The target was a YbaK family protein from Bacillales.

Target sequence: MNVITSFKEKKREKEIKYERKLLRELSLDKLQRKASETFRFFYPHDQLPAIVEDGCIDMAIEAYLLGASYSRFGYYGESAERVKVRCAKQEQYLADALFEFFCFFSSPHEKDAEILHDTCDCYISYWWLEGFETGKKRWRLKLH

Starting nanobody, numbered sequentially along the chain: EVQLVESGGGLVQAGGSLRLSCVASGIIFGLKMAAWYRQPPGNERDWVATISKSATKYADSVKGRFTVSRDNAKNTLYLQMNSLEPEDTATYYCWDYVHSIWGQGTLVTVSS

A model of the two together, with the target as the first chain:
Amino acid sequence: MNVITSFKEKKREKEIKYERKLLRELSLDKLQRKASETFRFFYPHDQLPAIVEDGCIDMAIEAYLLGASYSRFGYYGESAERVKVRCAKQEQYLADALFEFFCFFSSPHEKDAEILHDTCDCYISYWWLEGFETGKKRWRLKLH
Amino acid sequence: EVQLVESGGGLVQAGGSLRLSCVASGIIFGLKMAAWYRQPPGNERDWVATISKSATKYADSVKGRFTVSRDNAKNTLYLQMNSLEPEDTATYYCWDYVHSIWGQGTLVTVSS
Repeated sequence: MNVITSFKEKKREKEIKYERKLLRELSLDKLQRKASETFRFFYPHDQLPAIVEDGCIDMAIEAYLLGASYSRFGYYGESAERVKVRCAKQEQYLADALFEFFCFFSSPHEKDAEILHDTCDCYISYWWLEGFETGKKRWRLKLH
Repeated sequence: EVQLVESGGGLVQAGGSLRLSCVASGIIFGLKMAAWYRQPPGNERDWVATISKSATKYADSVKGRFTVSRDNAKNTLYLQMNSLEPEDTATYYCWDYVHSIWGQGTLVTVSS
């Protein structure tokens, strides 16, 4: 194993440790509530199937970590709006992935596809912002 | 700080109309996707309508009578309520999907 490979492994370990610290700030209750609040108008009784809820939570965690990974720019003064532009492609990838997940497991009515995609966009944006703000707070406190 | 403020509620006779407004301030990404909910006296909040960038969706109980719209330049959400019925009596709330925040509500009373 050469020096370059060892350096990459150390960097990955540091990133995983940081991510675990950030994830301690999340509660399962908040994750479940946000998934329900966001998508309940597609379901008459506010009951997401367990597999759908799990997918929403997984994507929430991904969006949260994405926002946190860009929090340094916010700590140094860049607005959330401008920082969001920096990772717009990655954010859109997550939103599209969530939309495809809904299409696969929920088979939405054709008439609801546009509003469902818009809902996925907003859900990813919410969690991105939560991660960005939490990461900014930890950066300010030098806990990164 | 994000804040939503509803207005336009009041007392109206059955068959009448009202237009509610929800003004948003402090929104980071603009008012992209928002909803109206209502809470009848002694009951839970019920979904009424949602407007997104591309589309709208309505609860069956209000289809054809209520219209949701928005003015992005003013960060304002509207609910036009026509052919009001006593069952429409409730406190009406707006909700922003991106910031996950509620307004304080505006009371609509429909008398028979």

Every structure and effect on binding described here was computed, not measured.

## Mutant 1: S100T

With S100T in CDR3, the nanobody was predicted to bind far more weakly. S100 had hydrogen-bonded to target K34 and E37 and rested against K34 and Y126, whereas the mutant could not be placed reliably. The added methyl group may have been hard to accommodate in this setting. The starting design remained the reference.

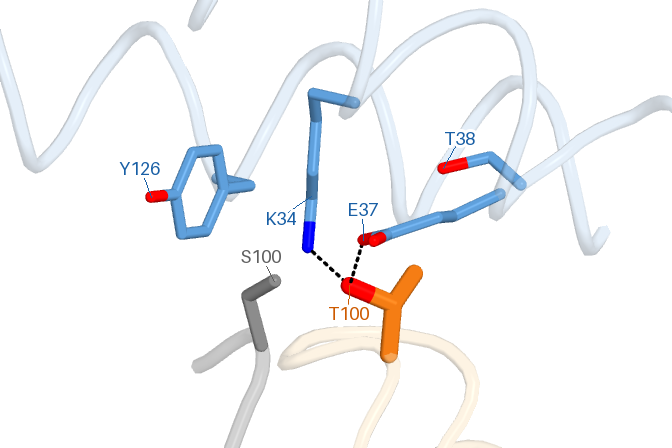
S100T, with the old side chain in gray, the new one in orange and target K34, E37, T38 and Y126 in blue. Here and below, any dashes link polar atoms that lie close in one sampled model; the text counts only contacts that most of the models share.

## Mutant 2: S54N

The CDR2 swap S54N made binding less likely, by the model, and was dropped. Like serine, asparagine touched target E114 and hydrogen-bonded to D118 through both backbone and side chain. It also packed against D118, while binder M33 lost its contact there, suggesting that the longer side chain crowded the site.

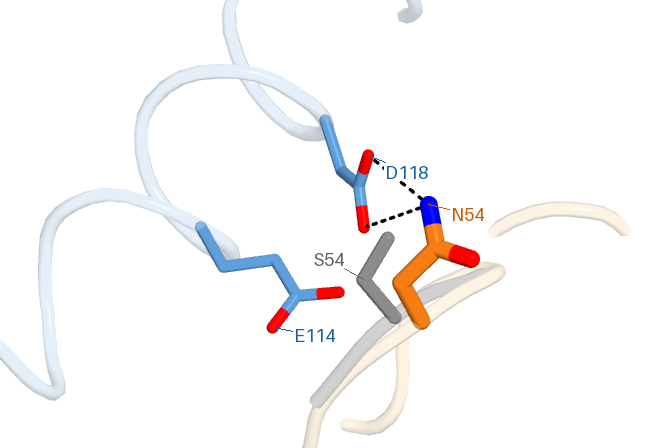
S54N beside target E114 and D118.

## Mutant 3: S100N

The S100N mutant was predicted to bind much more weakly than the reference, which was retained. No dependable pose emerged. As with threonine, a larger side chain may have disturbed the hydrogen bonds that serine made to target K34 and E37.

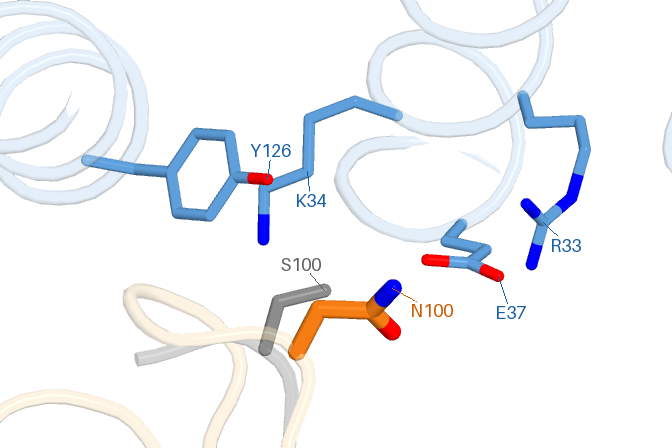
S100N laid onto the reference pose, with target R33, K34, E37 and Y126.

## Mutant 4: S54P

By the model, S54P left the nanobody far less likely to bind, and it was discarded. The mutant's placement was uncertain, but proline has neither a backbone NH nor a hydroxyl, so it probably could not reproduce serine's hydrogen bonds to target D118.

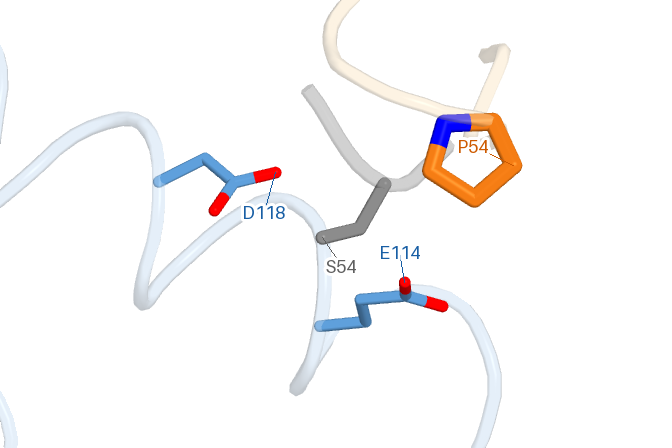
S54P near target E114 and D118.

## Mutant 5: V98F

Tighter binding was predicted for V98F in CDR3. Valine had touched only target C122. Phenylalanine kept that contact, reached S125, Y126 and L129, and formed a backbone hydrogen bond to target K34. Elsewhere, binder A55 met target E114, and binder Y37 lost its hydrogen bond and packing with target R40. The ring's broader coverage of a largely nonpolar helical surface probably outweighed that loss. This mutant became the reference.

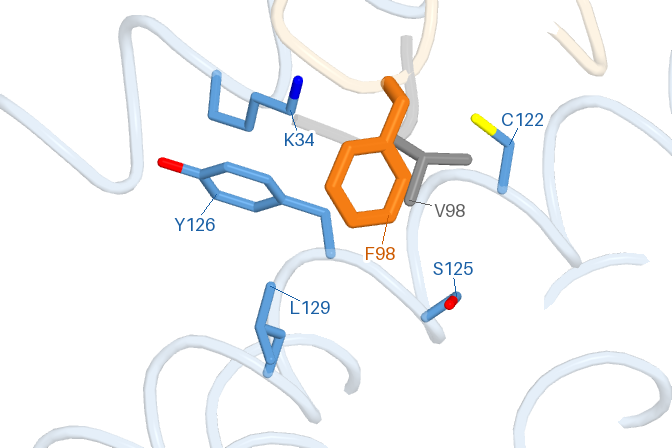
V98F among target K34, C122, S125, Y126 and L129.

## Mutant 6: Y97F

Y97F, also in CDR3, left predicted binding about the same and was not adopted. The backbone hydrogen bond to target K34 persisted, and the new ring settled against target T38 and F41. The tyrosine hydroxyl thus appeared to contribute little.

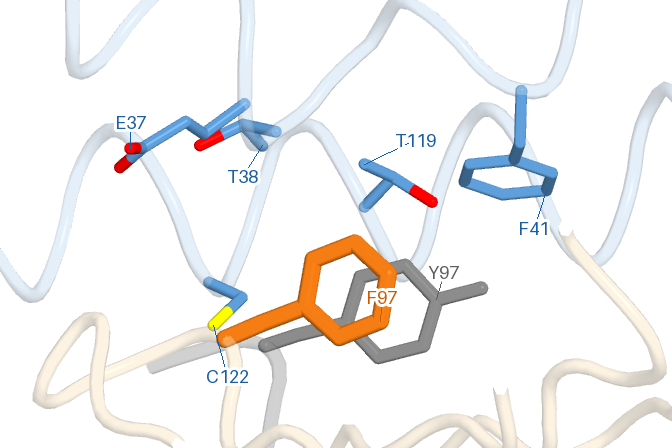
Y97F with target E37, T38, F41, T119 and C122.

## Mutant 7: W95H

The CDR3 mutant W95H was predicted to bind more weakly, so tryptophan stayed. Its broad indole had lain against target E37, which the smaller histidine hardly reached. The position seemed to need a side chain large enough to span that gap.

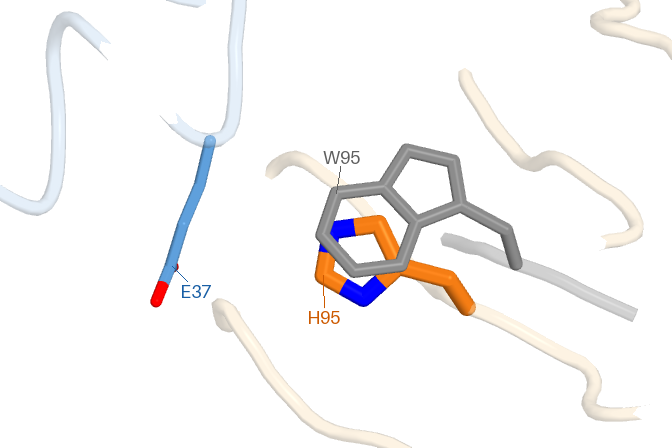
W95H opposite target E37.

## Mutant 8: T50N

With T50N in CDR2, the nanobody was about as likely to bind as before, by the model. The residue exchanged contact with target I115 for contact with F41. Binder K32 and S54 gained packing against target C122 and E114, respectively, but binder K63 approached the similarly charged target K111. These effects may have cancelled out, and the reference was unchanged.

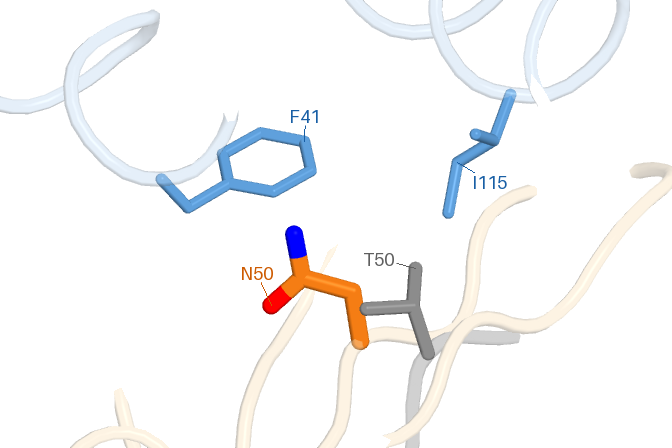
T50N with target F41 and I115.

## Mutant 9: F29D

The CDR1 swap F29D was predicted to tighten binding. Phenylalanine had contacted target A80, E81, K84 and L129, whereas aspartate made no lasting contact, so the contacts did not explain the gain. Possibly this loop position was better left facing solvent, where a charged group is readily hydrated. The reference now carried V98F and F29D.

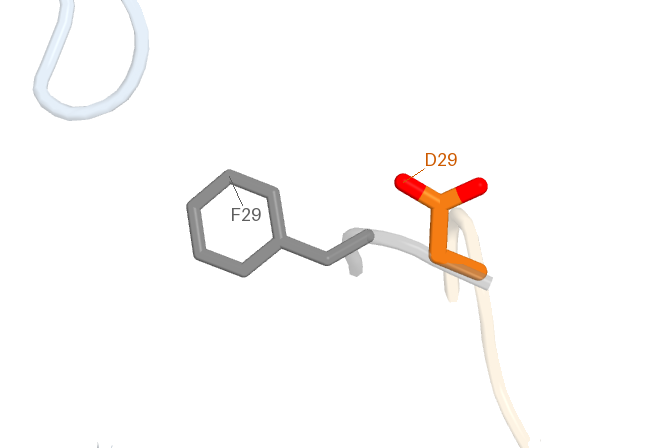
F29D, with the previous binder laid onto the new pose and no target residue near enough to be drawn.

## Mutant 10: S52R

Weaker binding was predicted after S52R in CDR2, and the swap was rejected. Serine had packed against target D118 and hydrogen-bonded to it, while arginine instead formed a salt bridge with target D121. The nanobody shifted: its K32 paired with target E81, its M33 moved from target F41 and T119 to D118, and its W47 from target F41 to I115. The new salt bridges apparently did not compensate for the disrupted fit.

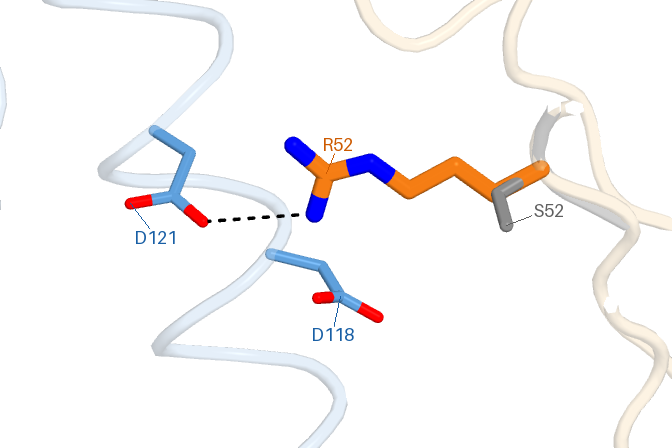
S52R with target D118 and D121, the previous binder laid onto the new pose.

## Mutant 11: F98Y

The F98Y mutant was less likely to bind, by the model, and phenylalanine was kept. Tyrosine preserved the backbone hydrogen bond to target K34 and the packing against C122, S125, Y126 and L129. However, binder M33 and T50 parted from target F41 and binder A55 from target I115, although M33 gained target D118. Accommodating the hydroxyl may have loosened packing elsewhere.

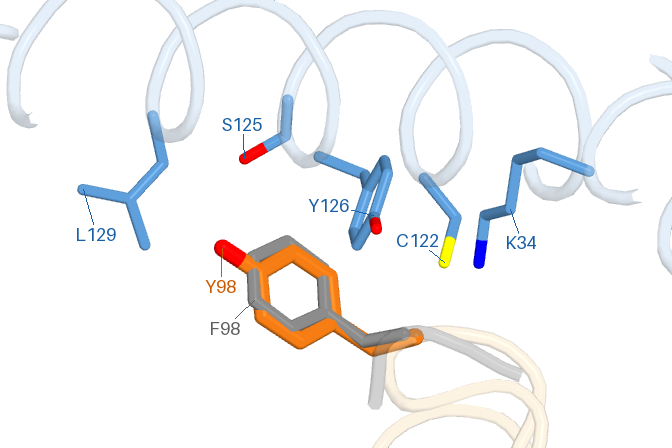
F98Y among target K34, C122, S125, Y126 and L129.

## Mutant 12: S100T

Introduced alongside V98F and F29D, S100T gave a mutant predicted to bind more tightly. Threonine retained serine's hydrogen bonds to target K34 and E37 and added packing against K34, E37 and T38. Binder K57 formed a salt bridge with target E114, and binder M33 met target D118. Target F41 gained binder W102 as a neighbor while losing M33, W47 and T50.

The same swap had been strongly unfavorable in the starting design. The intervening swaps may have seated CDR3 so that the methyl group had room, although neither was tested alone with it. S100T joined the reference.

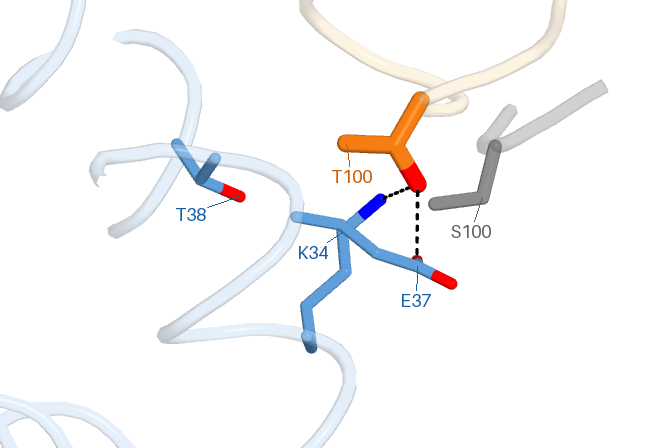
S100T beside target K34, E37 and T38.

## Mutant 13: Y97M

Y97M made the nanobody far less likely to bind, by the model, and was not carried forward. In this reference, tyrosine only grazed target K34, I115, T119 and C122, whereas methionine packed against T119 and C122. That closer contact offered no clear explanation for so large a loss.

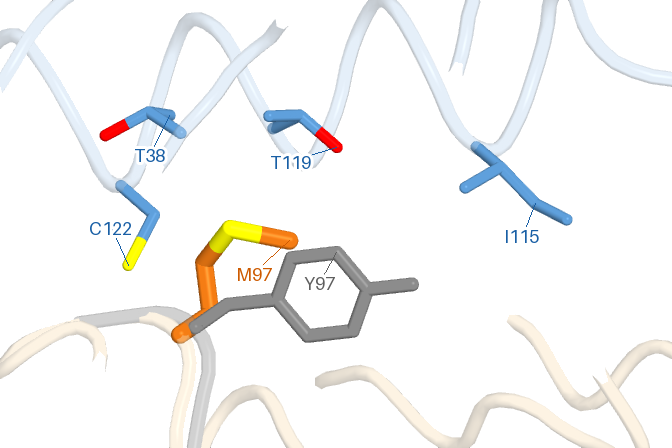
Y97M with target T38, I115, T119 and C122.

## Mutant 14: S52H

Much weaker binding was predicted for S52H, so the reference stood. Serine had sat against target D118 and hydrogen-bonded to it, but the mutant had no trustworthy pose. Together with S52R, this suggested that the position had room for a small hydrogen-bond donor and little more.

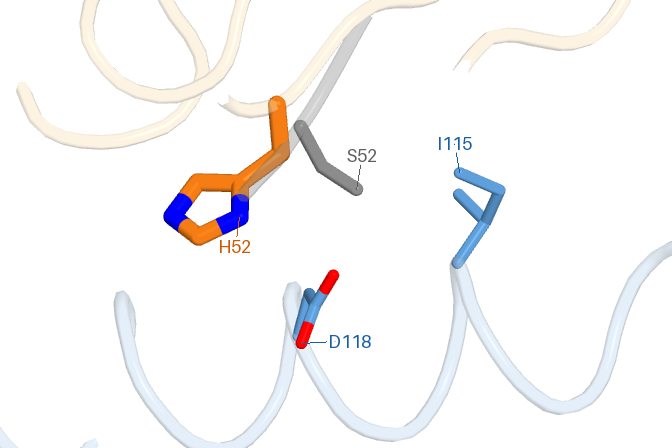
S52H laid onto the reference pose, with target I115 and D118.

## Mutant 15: Y97A

The Y97A mutant was predicted to bind about as tightly as the reference and did not replace it. Like tyrosine, alanine made only glancing contacts, in its case with target K34, T38 and C122. Binder W47 took over from W102 against target F41. The ring therefore seemed dispensable, and the Y97M penalty more likely arose from introducing methionine than from removing tyrosine.

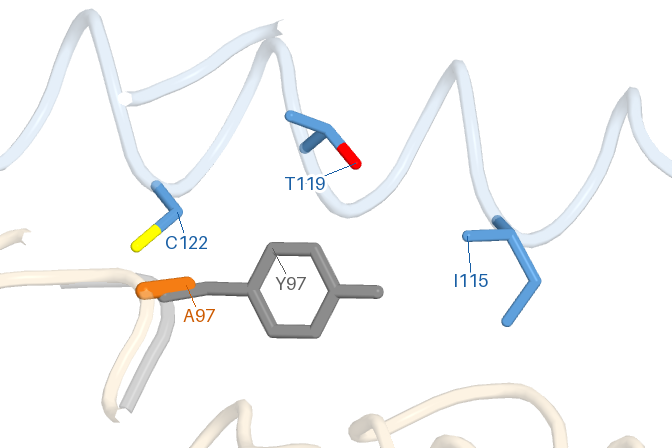
Y97A near target I115, T119 and C122.

## The final design and the target's preferences

The best design was mutant 12, which combined F29D, V98F and S100T. It had a confidently modelled interface and was predicted to bind far more tightly than the starting nanobody.

Final sequence: EVQLVESGGGLVQAGGSLRLSCVASGIIDGLKMAAWYRQPPGNERDWVATISKSATKYADSVKGRFTVSRDNAKNTLYLQMNSLEPEDTATYYCWDYFHTIWGQGTLVTVSS

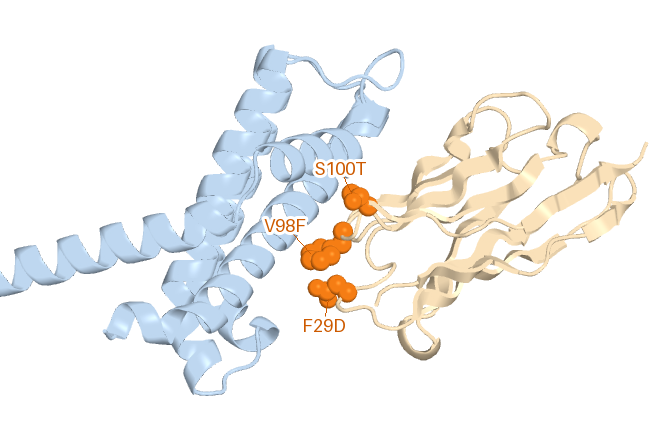
The final complex, with the target in pale blue, the binder in pale orange and the side chains changed by F29D, V98F and S100T as orange spheres.

The predictions favored a binder that met the target's helices with both aromatic packing and small hydrogen-bonding side chains. In CDR3, this meant phenylalanine at 98 over target S125, Y126 and L129, and tryptophan at 95 against target E37 and F41. Binder position 100 suited a small hydroxyl-bearing residue directed at target K34 and E37, with threonine preferred only once V98F and F29D were present. In CDR2, serines at 52 and 54 held target D118. Around them, binder M33 packed against target D118, T119 and C122, and binder K53, K57 and D60 formed salt bridges with target D121, E114 and K111, respectively, although these binder positions were never varied.

Elsewhere on the binder, the predictions preferred aspartate to phenylalanine at 29 and tolerated asparagine at 50 and phenylalanine or alanine at 97. They disfavored bulky residues at 52, asparagine or proline at 54, histidine at 95, methionine at 97, tyrosine at 98 and, in the starting design, asparagine at 100. Added contacts alone did not ensure tighter predicted binding, and the value of a swap could depend on the rest of the binder.